Side-chain swaps in a minibinder against aminoglycoside 3'-phosphotransferase

The target was a bacterial aminoglycoside 3'-phosphotransferase.

Target sequence: MSRERLTVDVPDDIVNIPDSVLDIAGTNRVELVWRNELGGLTFRFHGKEGTRYIKWQSSAELSPAEYEDVNLITESEKLRWAGQYVAVPRVIDCGKQNGAVWLVTEAIDAIPAVDQRWRDQAEVAVRAIATGLRRFHDALPVESCPYRGAWLRTTSVPEPERLVVCHGDPCVPNTLLTRQGGFSAHVDLCRLGIADRWADLAIATYSISWEGNFGQSYDDLFFSTYGIEPDAERIQFYRDLWDKD

Starting binder sequence: RGKYRQAYFEKLVLLMRNGDDEEKVEKFLKDVEDKLTKQQLKYLLVVYLLYKKNGSEIFPSYGFA

Here is the predicted structure of the unmutated complex.
């Protein structure tokens, strides 16, 4: 009956669909879209009300520090807050069952910047990523944001150049583009919070520069599009800190 | 996401995105299986299987289906 839904072709001994995910999807077929390093699962289904994503994450066998990066209750709160100002997935529901949390969102009709189609159009994607991050930093009000520190796990950091509400994980997969190559939306806001904008800029450009994304660095294009002169010392500091976490 | 800078994940993604054949990827996975926890191996195996099915969609997407 509702439990006869099929997964994407992944062996059952590697990934089983959690009961809560089956309950949420009802009679709709679910597809596995992703598994994170900490055992969290992302599913998608196409129902009467449109396409929806289900994230599922257990805290079992995770340290508190590990769990902070994948806490779906926190992500749902940050999505609801940020969604008042910027384009992010709308939260449909969030709940807890059997030691795990699940988060249901609407799909955004857009394409992640990591999609293979952008490898032959890297400059288009990089401009869209930079444009989107600038809009994110400009639109979210620092004075009313209740979240602190972004991805930083220490207060031993330089005096901020400019405090903004950081995305907290502004890597290439977390920016969605229109089919025409413009910026559309951000996803994965679990680490959103107030910090030096260079905490985001260092990580965004680090991700863009990884060979597996676009084959080369695009720092000059990114910084000119964002509208800032690169600060090599802040970039190196935040990348070194990121690599230690 | 920002934590996927682990050397083995990065190597796997490069092998897959650089168009290397399945034999090279499978040899890599065999060569590292004794160096990984069961959870880490499951992570890499799921990434590889999703790549085989979807190609360029080896990362989560909230977008177009």
């Amino acid at each position: 009956m509702s439990r006869e839904r099929l997964t994407v072709d992944v062996p059952d001994d590697i990934v089983n669909i959690p009961d809560s995910v089956l309950d949420i999807a009802g009679t709709n077929r679910v597809e596995l879209v992703w598994r994170n390093e900490l055992g969290g699962l992302t599913f998608r289904f196409h129902g009467k009300e449109g396409t929806r994503y289900i994230k599922w994450q257990s805290s079992a066998e995770l340290s508190p520090a590990e769990y902070e990066d994948v806490n779906l209750i926190t992500e749902s709160e940050k999505l609801r807050w940020a969604g008042q100002y910027v384009a992010v997935p709308r939260v449909i529901d969030c709940g807890k069952q059997n030691g795990a949390v699940w988060l249901v969102t609407e799909a955004i009709d857009a394409i992640p910047a990591v999609d293979q189609r952008w490898r032959d159009q890297a400059e288009v994607a990089v401009r869209a990523i930079a444009t989107g991050l600038r809009r994110f930093h400009d639109a979210l009000p620092v004075e009313s944001c209740p979240y602190r520190g972004a991805w930083l796990r220490t207060t031993s950091v330089p005096e901020p150049e400019r405090l903004v509400v950081c995305h907290g994980d502004p890597c290439v997969p977390n920016t969605l583009l229109t089919r025409q190559g413009g910026f559309s939306a951000h996803v994965d806001l679990c680490r959103l919070g107030i910090a030096d904008r260079w905490a985001d800029l260092a990580i965004a450009t680090y991700s863009i520069s990884w060979e597996g994304n676009f084959g080369q660095s695009y720092d000059d294009l990114f910084f000119s599009t964002y509208g800032i002169e690169p600060d090599a010392e802040r970039i190196q500091f935040y990348r070194d800190l990121w690599d230690k976490d | 996401r920002g934590k996927y800078r682990q050397a083995y994940f990065e190597k796997l993604v490069l092998l897959m995105r650089n168009g290397d054949d399945e034999e090279k990827v499978e040899k890599f996975l065999k060569d590292v299986e004794d160096k990984l926890t069961k959870q880490q191996l499951k992570y890499l195996l799921v990434v590889y299987l999703l790549y085989k099915k979807n190609g360029s969609e080896i990362f989560p997407s909230y977008g177009f289906a």

All structures and binding outcomes here were computed, and none was tested by experiment.

The first mutant carried Glu10Gln in the binder's first helix, where the glutamate lay against target Trp210. Predicted affinity was essentially unchanged, and the starting design was retained. The binder shifted, but glutamine touched the same ring, suggesting that this contact did not need a charge.

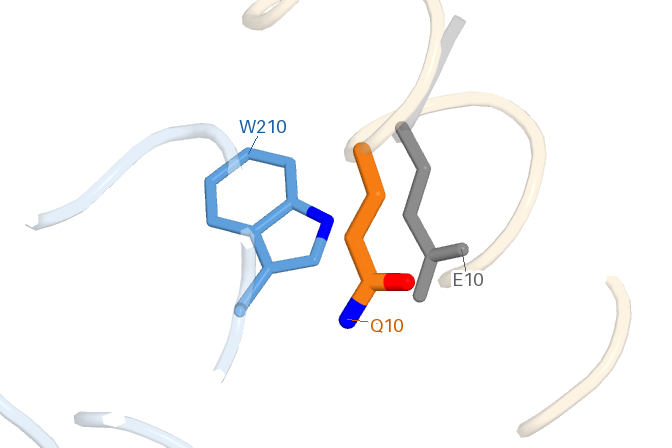
Glu10Gln beside target Trp210, with the old side chain gray, the new one orange and target residues blue. Each close-up shows one of several predicted models, with close polar atoms joined by dashes; the description keeps to bonds found in a majority of the models.

Tyr62Trp + Phe64Trp changed two residues of the binder's tail, neither in steady contact with the target. The mutant performed about as well in silico as the start and was set aside. In a shifted pose the tryptophans reached target Trp34 and Val187, while binder Ser56 left target Gln116, so gains and losses may have canceled.

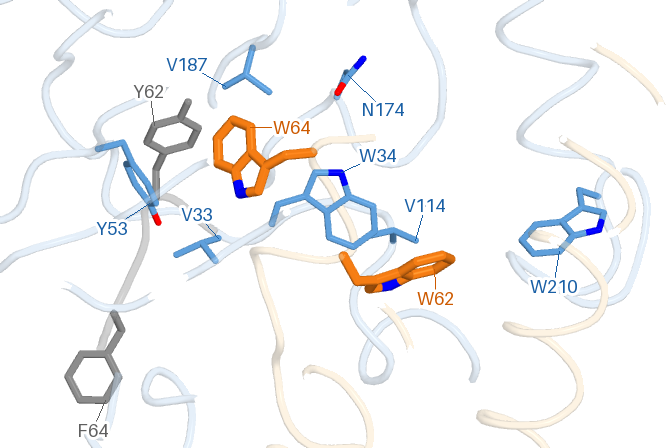
Tyr62Trp + Phe64Trp near target Trp34 and Val187, with the old binder laid onto the new pose.

Pro60Ala + Ser61Phe altered the fourth helix, where the proline rested on target Trp34 and the serine grazed target Val33. The pair was predicted to stabilize the complex and became the best design so far. The binder repositioned, with Ala60 on target Pro112, Phe61 on target Val33 and Tyr53, and Ile58 on target Trp34. Covering a hydrophobic patch with a ring plausibly helped, although the swaps were not separated.

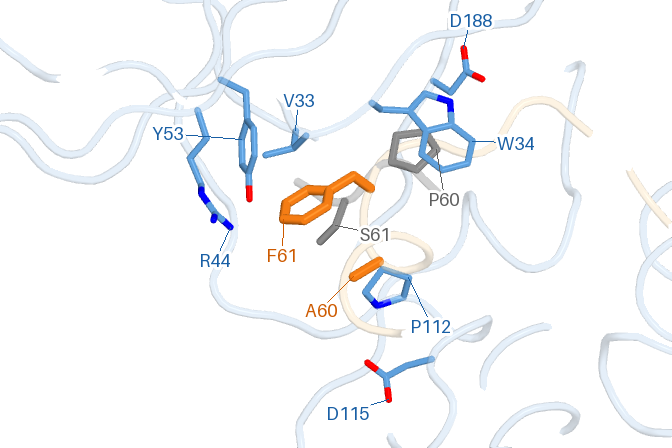
Pro60Ala + Ser61Phe among target Val33, Trp34, Tyr53 and Pro112.

Tyr43Phe removed a hydroxyl from a third-helix residue lying along target Arg35, Asn36 and Glu37. Predicted affinity increased, and the swap was kept. Phenylalanine held those contacts and added target Trp34 as the pose adjusted. The hydroxyl had formed no evident hydrogen bond, so the plain ring may have settled more easily in this pose.

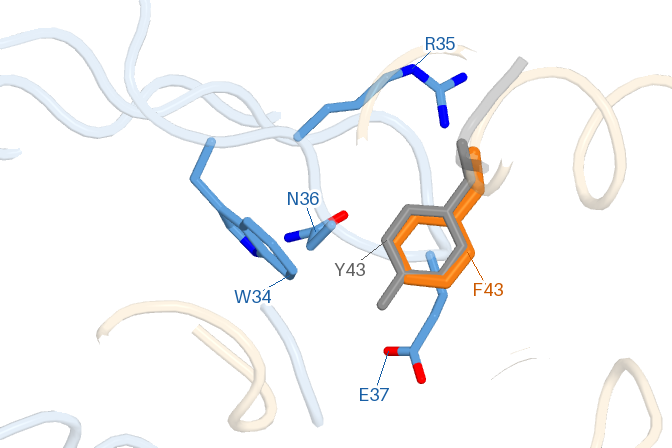
Tyr43Phe alongside target Trp34, Arg35, Asn36 and Glu37.

Leu50Ile + Phe64Leu came next. In the third helix, Leu50 touched target Leu32 and Trp34, while Phe64 now lay against target Asp169 and Trp242, its backbone hydrogen-bonded to the aspartate. This mutant underperformed in silico and was dropped. Ile50 kept its neighbors and added target Val33, but Leu64 moved to target Tyr53 and binder Phe59 left target Val114. Losing the aromatic anchor is a likely cause, though either swap could have contributed.

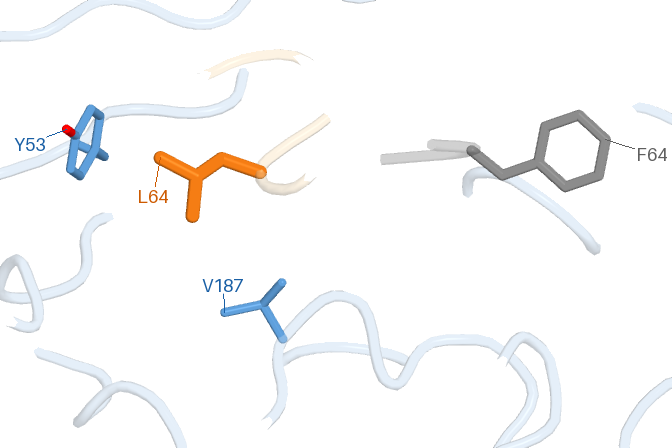
Phe64Leu with target Tyr53 and Val187, the old binder laid onto the new pose.

Gln39Arg + Tyr62Ala replaced a third-helix glutamine that only brushed target Arg35 through Gly39, and a tyrosine that by now touched target Trp34, Val114, Pro173 and Trp210 and hydrogen-bonded to Asn213. Predicted affinity rose, making this the best design so far. Arg39 formed a salt bridge with target Glu66, binder Arg1 formed another with target Asp69, and Ala62 retained only target Trp34. The charge pairs may have outweighed the lost packing, or the smaller residue may have freed the tail.

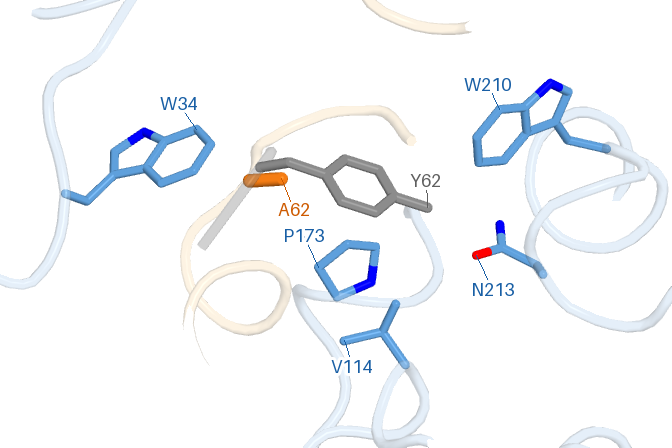
Tyr62Ala among target Trp34, Val114, Pro173, Trp210 and Asn213.

Val46Gln put a polar group where the third helix met target Ile14 and Arg35. It was predicted to leave the stability of the complex about the same and was not adopted. Glutamine kept both contacts and hydrogen-bonded to target Arg35 and the Ile14 backbone, but the binder's Arg1 salt bridge disappeared. The new bonds may only have repaid the cost of shedding water from the amide.

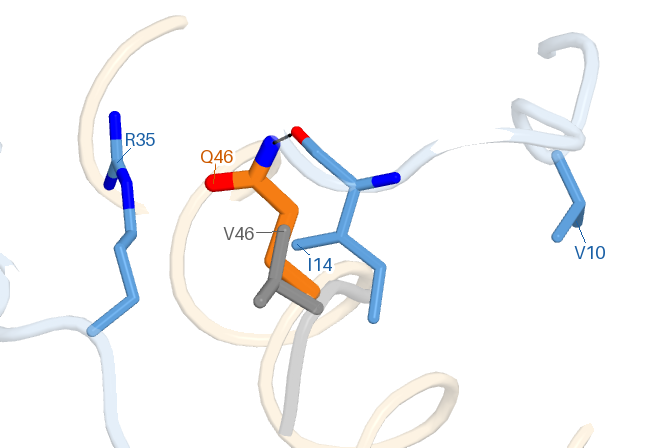
Val46Gln near target Ile14 and Arg35.

Glu57Phe replaced a fourth-helix glutamate that formed a salt bridge with target Arg44 while sitting near the like-charged target Glu31. Predicted affinity decreased, and the glutamate stayed. Phenylalanine went to target Val114, and the binder's Ala60 moved from target Pro112 to Trp34. The new hydrophobic contact apparently could not replace the charge pair.

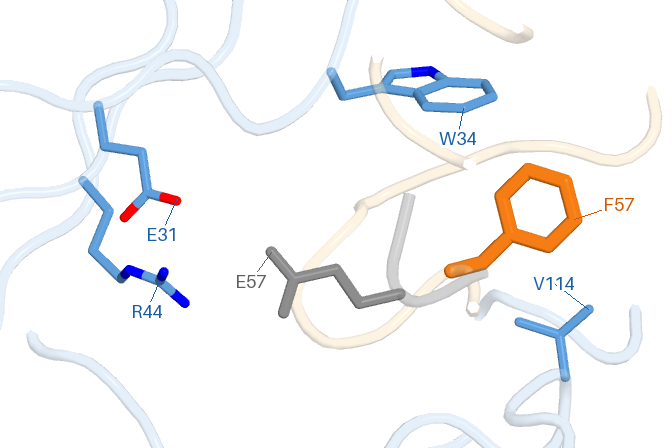
Glu57Phe with target Glu31, Arg44 and Val114.

Glu22Asp shortened a second-helix residue with no persistent target contact. In silico the mutant was on a par with the best design so far, which was retained. Aspartate also stayed clear of the target, probably leaving the interface undisturbed.

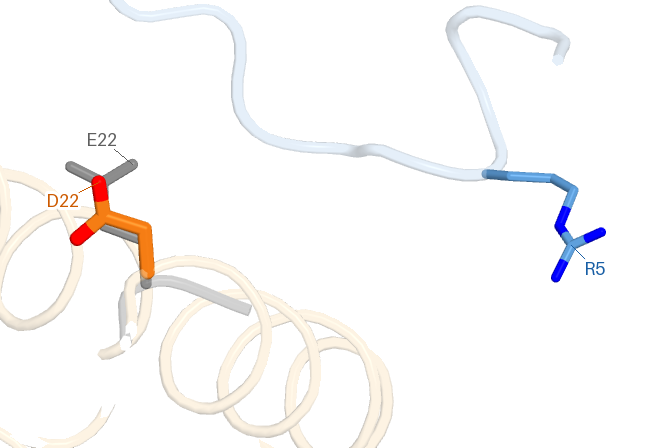
Glu22Asp with target Arg5.

Ala65Leu enlarged the binder's last residue, which had scarcely reached target Ser207. The swap was predicted to stabilize the complex and was carried forward. Leucine nestled against target Pro173 and Trp210, and its backbone hydrogen-bonded to target Ser207 and Asn213. It probably secured the chain end by covering surface that binder Tyr62 had once occupied.

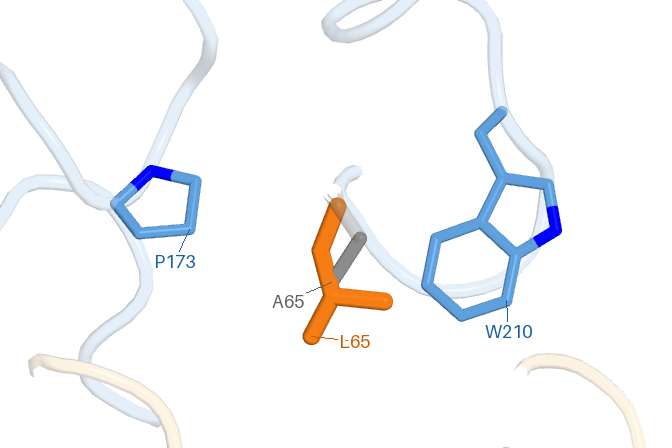
Ala65Leu beside target Pro173 and Trp210.

Leu14Asp + Leu50Gln made two leucines polar, one in the first helix against target Trp210 and Glu211, the other against target Leu32 and Trp34. Predicted affinity fell sharply, and the mutant was discarded. No reliable binding arrangement emerged, so new contacts could not be assigned. Both swaps removed hydrophobic cover from a tryptophan, and aspartate may also have repelled target Glu211, but their shares are unknown.

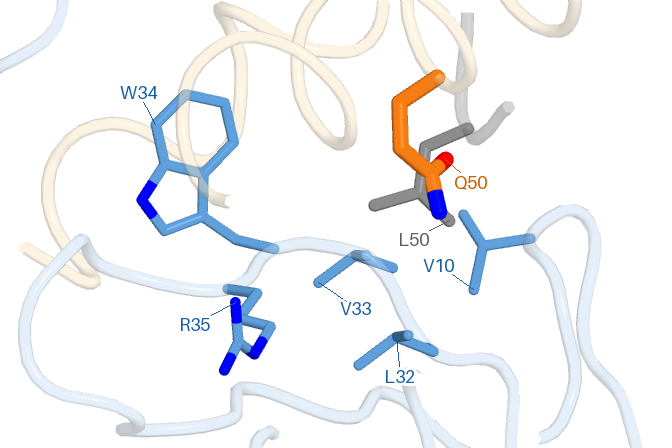
Leu50Gln with target Leu32, Val33 and Trp34.

Ser56Asp changed a fourth-helix serine that made only glancing contact with target Gln116. This mutant outperformed the best design so far in silico and replaced it. Aspartate pressed against Gln116 and hydrogen-bonded to it, and elsewhere binder Lys3 gained a salt bridge with target Asp243. The longer side chain presumably brought a good acceptor within reach of the amide.

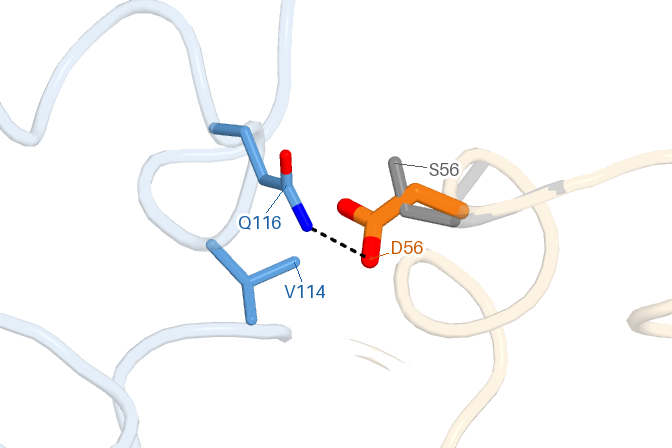
Ser56Asp near target Val114 and Gln116.

Arg17Trp + Phe64Glu followed. The first-helix arginine hydrogen-bonded to the backbones of target Val114 and Gly212 and touched Gln116, near the like-charged Arg119. Phe64 had settled among target Cys171, Ile203, Tyr206, Ser207 and Trp242. The pair was predicted to destabilize the complex and was rejected. Trp17 lay against target Val114, Arg119, Trp210 and Gly212 without the hydrogen bonds, while Glu64 left the pocket and approached the negative target Glu37. Either loss could explain the result.

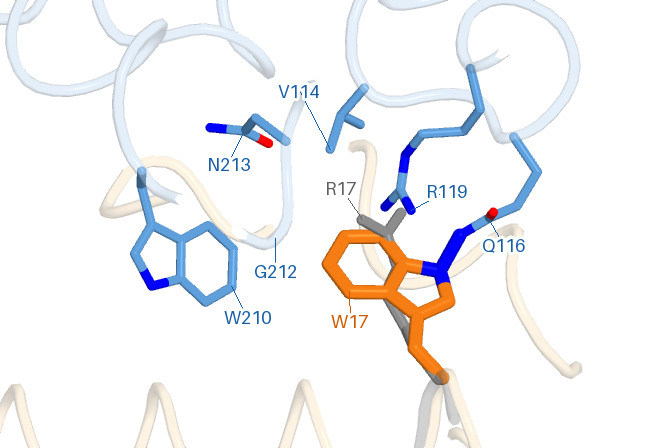
Arg17Trp among target Val114, Gln116, Arg119, Trp210 and Gly212.

Phe61Ile replaced the ring that contacted target Val33, Trp34 and Tyr53, at a position whose backbone hydrogen-bonded to Trp34. The mutant underperformed by a wide margin in silico, so phenylalanine remained. Isoleucine touched target Val33, Thr42 and Tyr53 but lost both interactions with Trp34. The pose shifted, and binder Phe64 withdrew from target Cys171 and Ile203. Hydrophobicity alone seemed insufficient, and the flat ring probably helped position the tail.

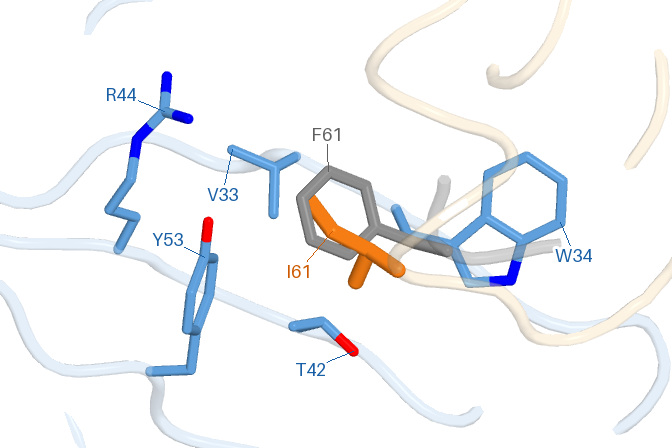
Phe61Ile among target Val33, Trp34, Thr42 and Tyr53.

Phe64Tyr added a hydroxyl to the ring in the target pocket lined by Cys171, Ile203, Tyr206, Ser207 and Trp242. Predicted affinity held steady, and the swap was not kept. Tyrosine hydrogen-bonded to the Ser207 backbone and lost contact with Tyr206 while otherwise staying in place, suggesting that either ring suited the pocket.

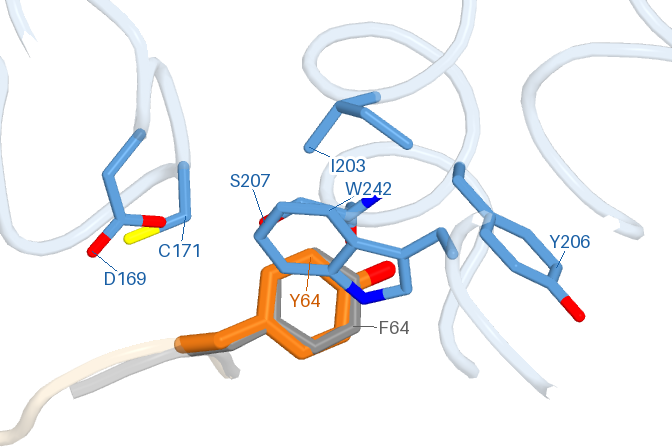
Phe64Tyr with target Cys171, Ile203, Tyr206, Ser207 and Trp242.

Phe9Val shrank a first-helix residue resting on target Trp34. The swap was predicted to destabilize the complex and was dropped. Valine made no lasting target contact, and binder Phe64 lost target Cys171 and Ile203 while gaining Trp34. Valine was probably too short to cover the tryptophan, letting the tail rearrange.

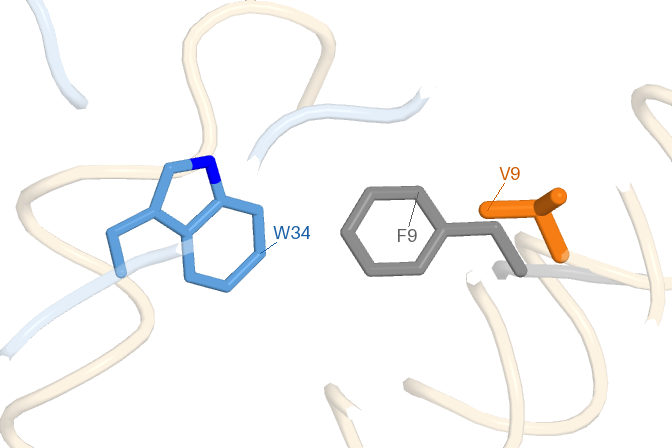
Phe9Val with target Trp34.

Phe43Tyr + Asn54Arg restored the hydroxyl on the ring lying along target Trp34 through Glu37 and replaced a third-helix asparagine that skimmed target Glu31 and Leu32. Predicted affinity showed no clear change, and the best design so far stood. Tyr43 lost target Arg35. Arg54 formed a salt bridge with target Glu31 and a hydrogen bond to the Leu32 backbone, but approached the positive target Arg44. Its gains may have been offset by that repulsion or by the returning tyrosine.

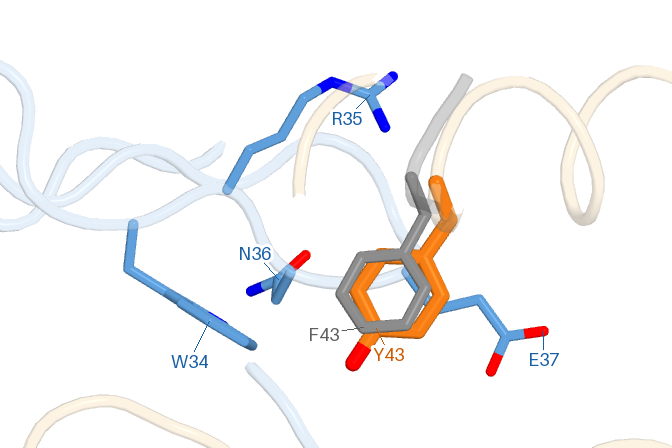
Phe43Tyr alongside target Trp34, Arg35, Asn36 and Glu37.

The best design overall carried Gln39Arg + Tyr43Phe + Ser56Asp + Pro60Ala + Ser61Phe + Tyr62Ala + Ala65Leu. It far outperformed the start in silico, with a confidently predicted interface.

Final binder sequence: RGKYRQAYFEKLVLLMRNGDDEEKVEKFLKDVEDKLTKRQLKFLLVVYLLYKKNGDEIFAFAGFL

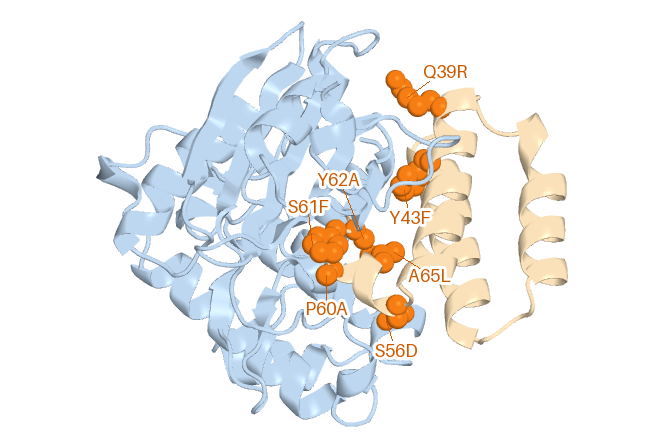
The final complex, with the target pale blue, the binder pale orange and side chains that differ from the start as orange spheres.

The predictions favored hydrophobic cover for two target tryptophans. Trp34 was surrounded by binder residues including Phe9, Phe43, Val47, Leu50, Ile58, Phe59 and Phe61, and Trp210 by Val13, Leu14 and Leu65. Phenylalanine was preferred at binder positions 9, 43 and 61. Position 64 suited phenylalanine or tyrosine in the pocket by target Ile203 and Trp242, position 65 favored leucine over alanine, and alanines were accommodated at 60 and 62.

Around this core, the modelled interface favored polar residues with matching partners: binder Asp56 with target Gln116, Glu57 with target Arg44, Arg39 with target Glu66, and Arg17 with the target backbone, although the last two were changed only in paired swaps. The predictions argued against smaller aliphatic residues at binder positions 9 and 61, and against giving up the salt bridge at 57. Paired swaps also cautioned against polar residues at 14 and 50 and a nonaromatic residue at 64. Extra hydrogen bonds from positions 46, 54 and 64 brought no clear predicted gain.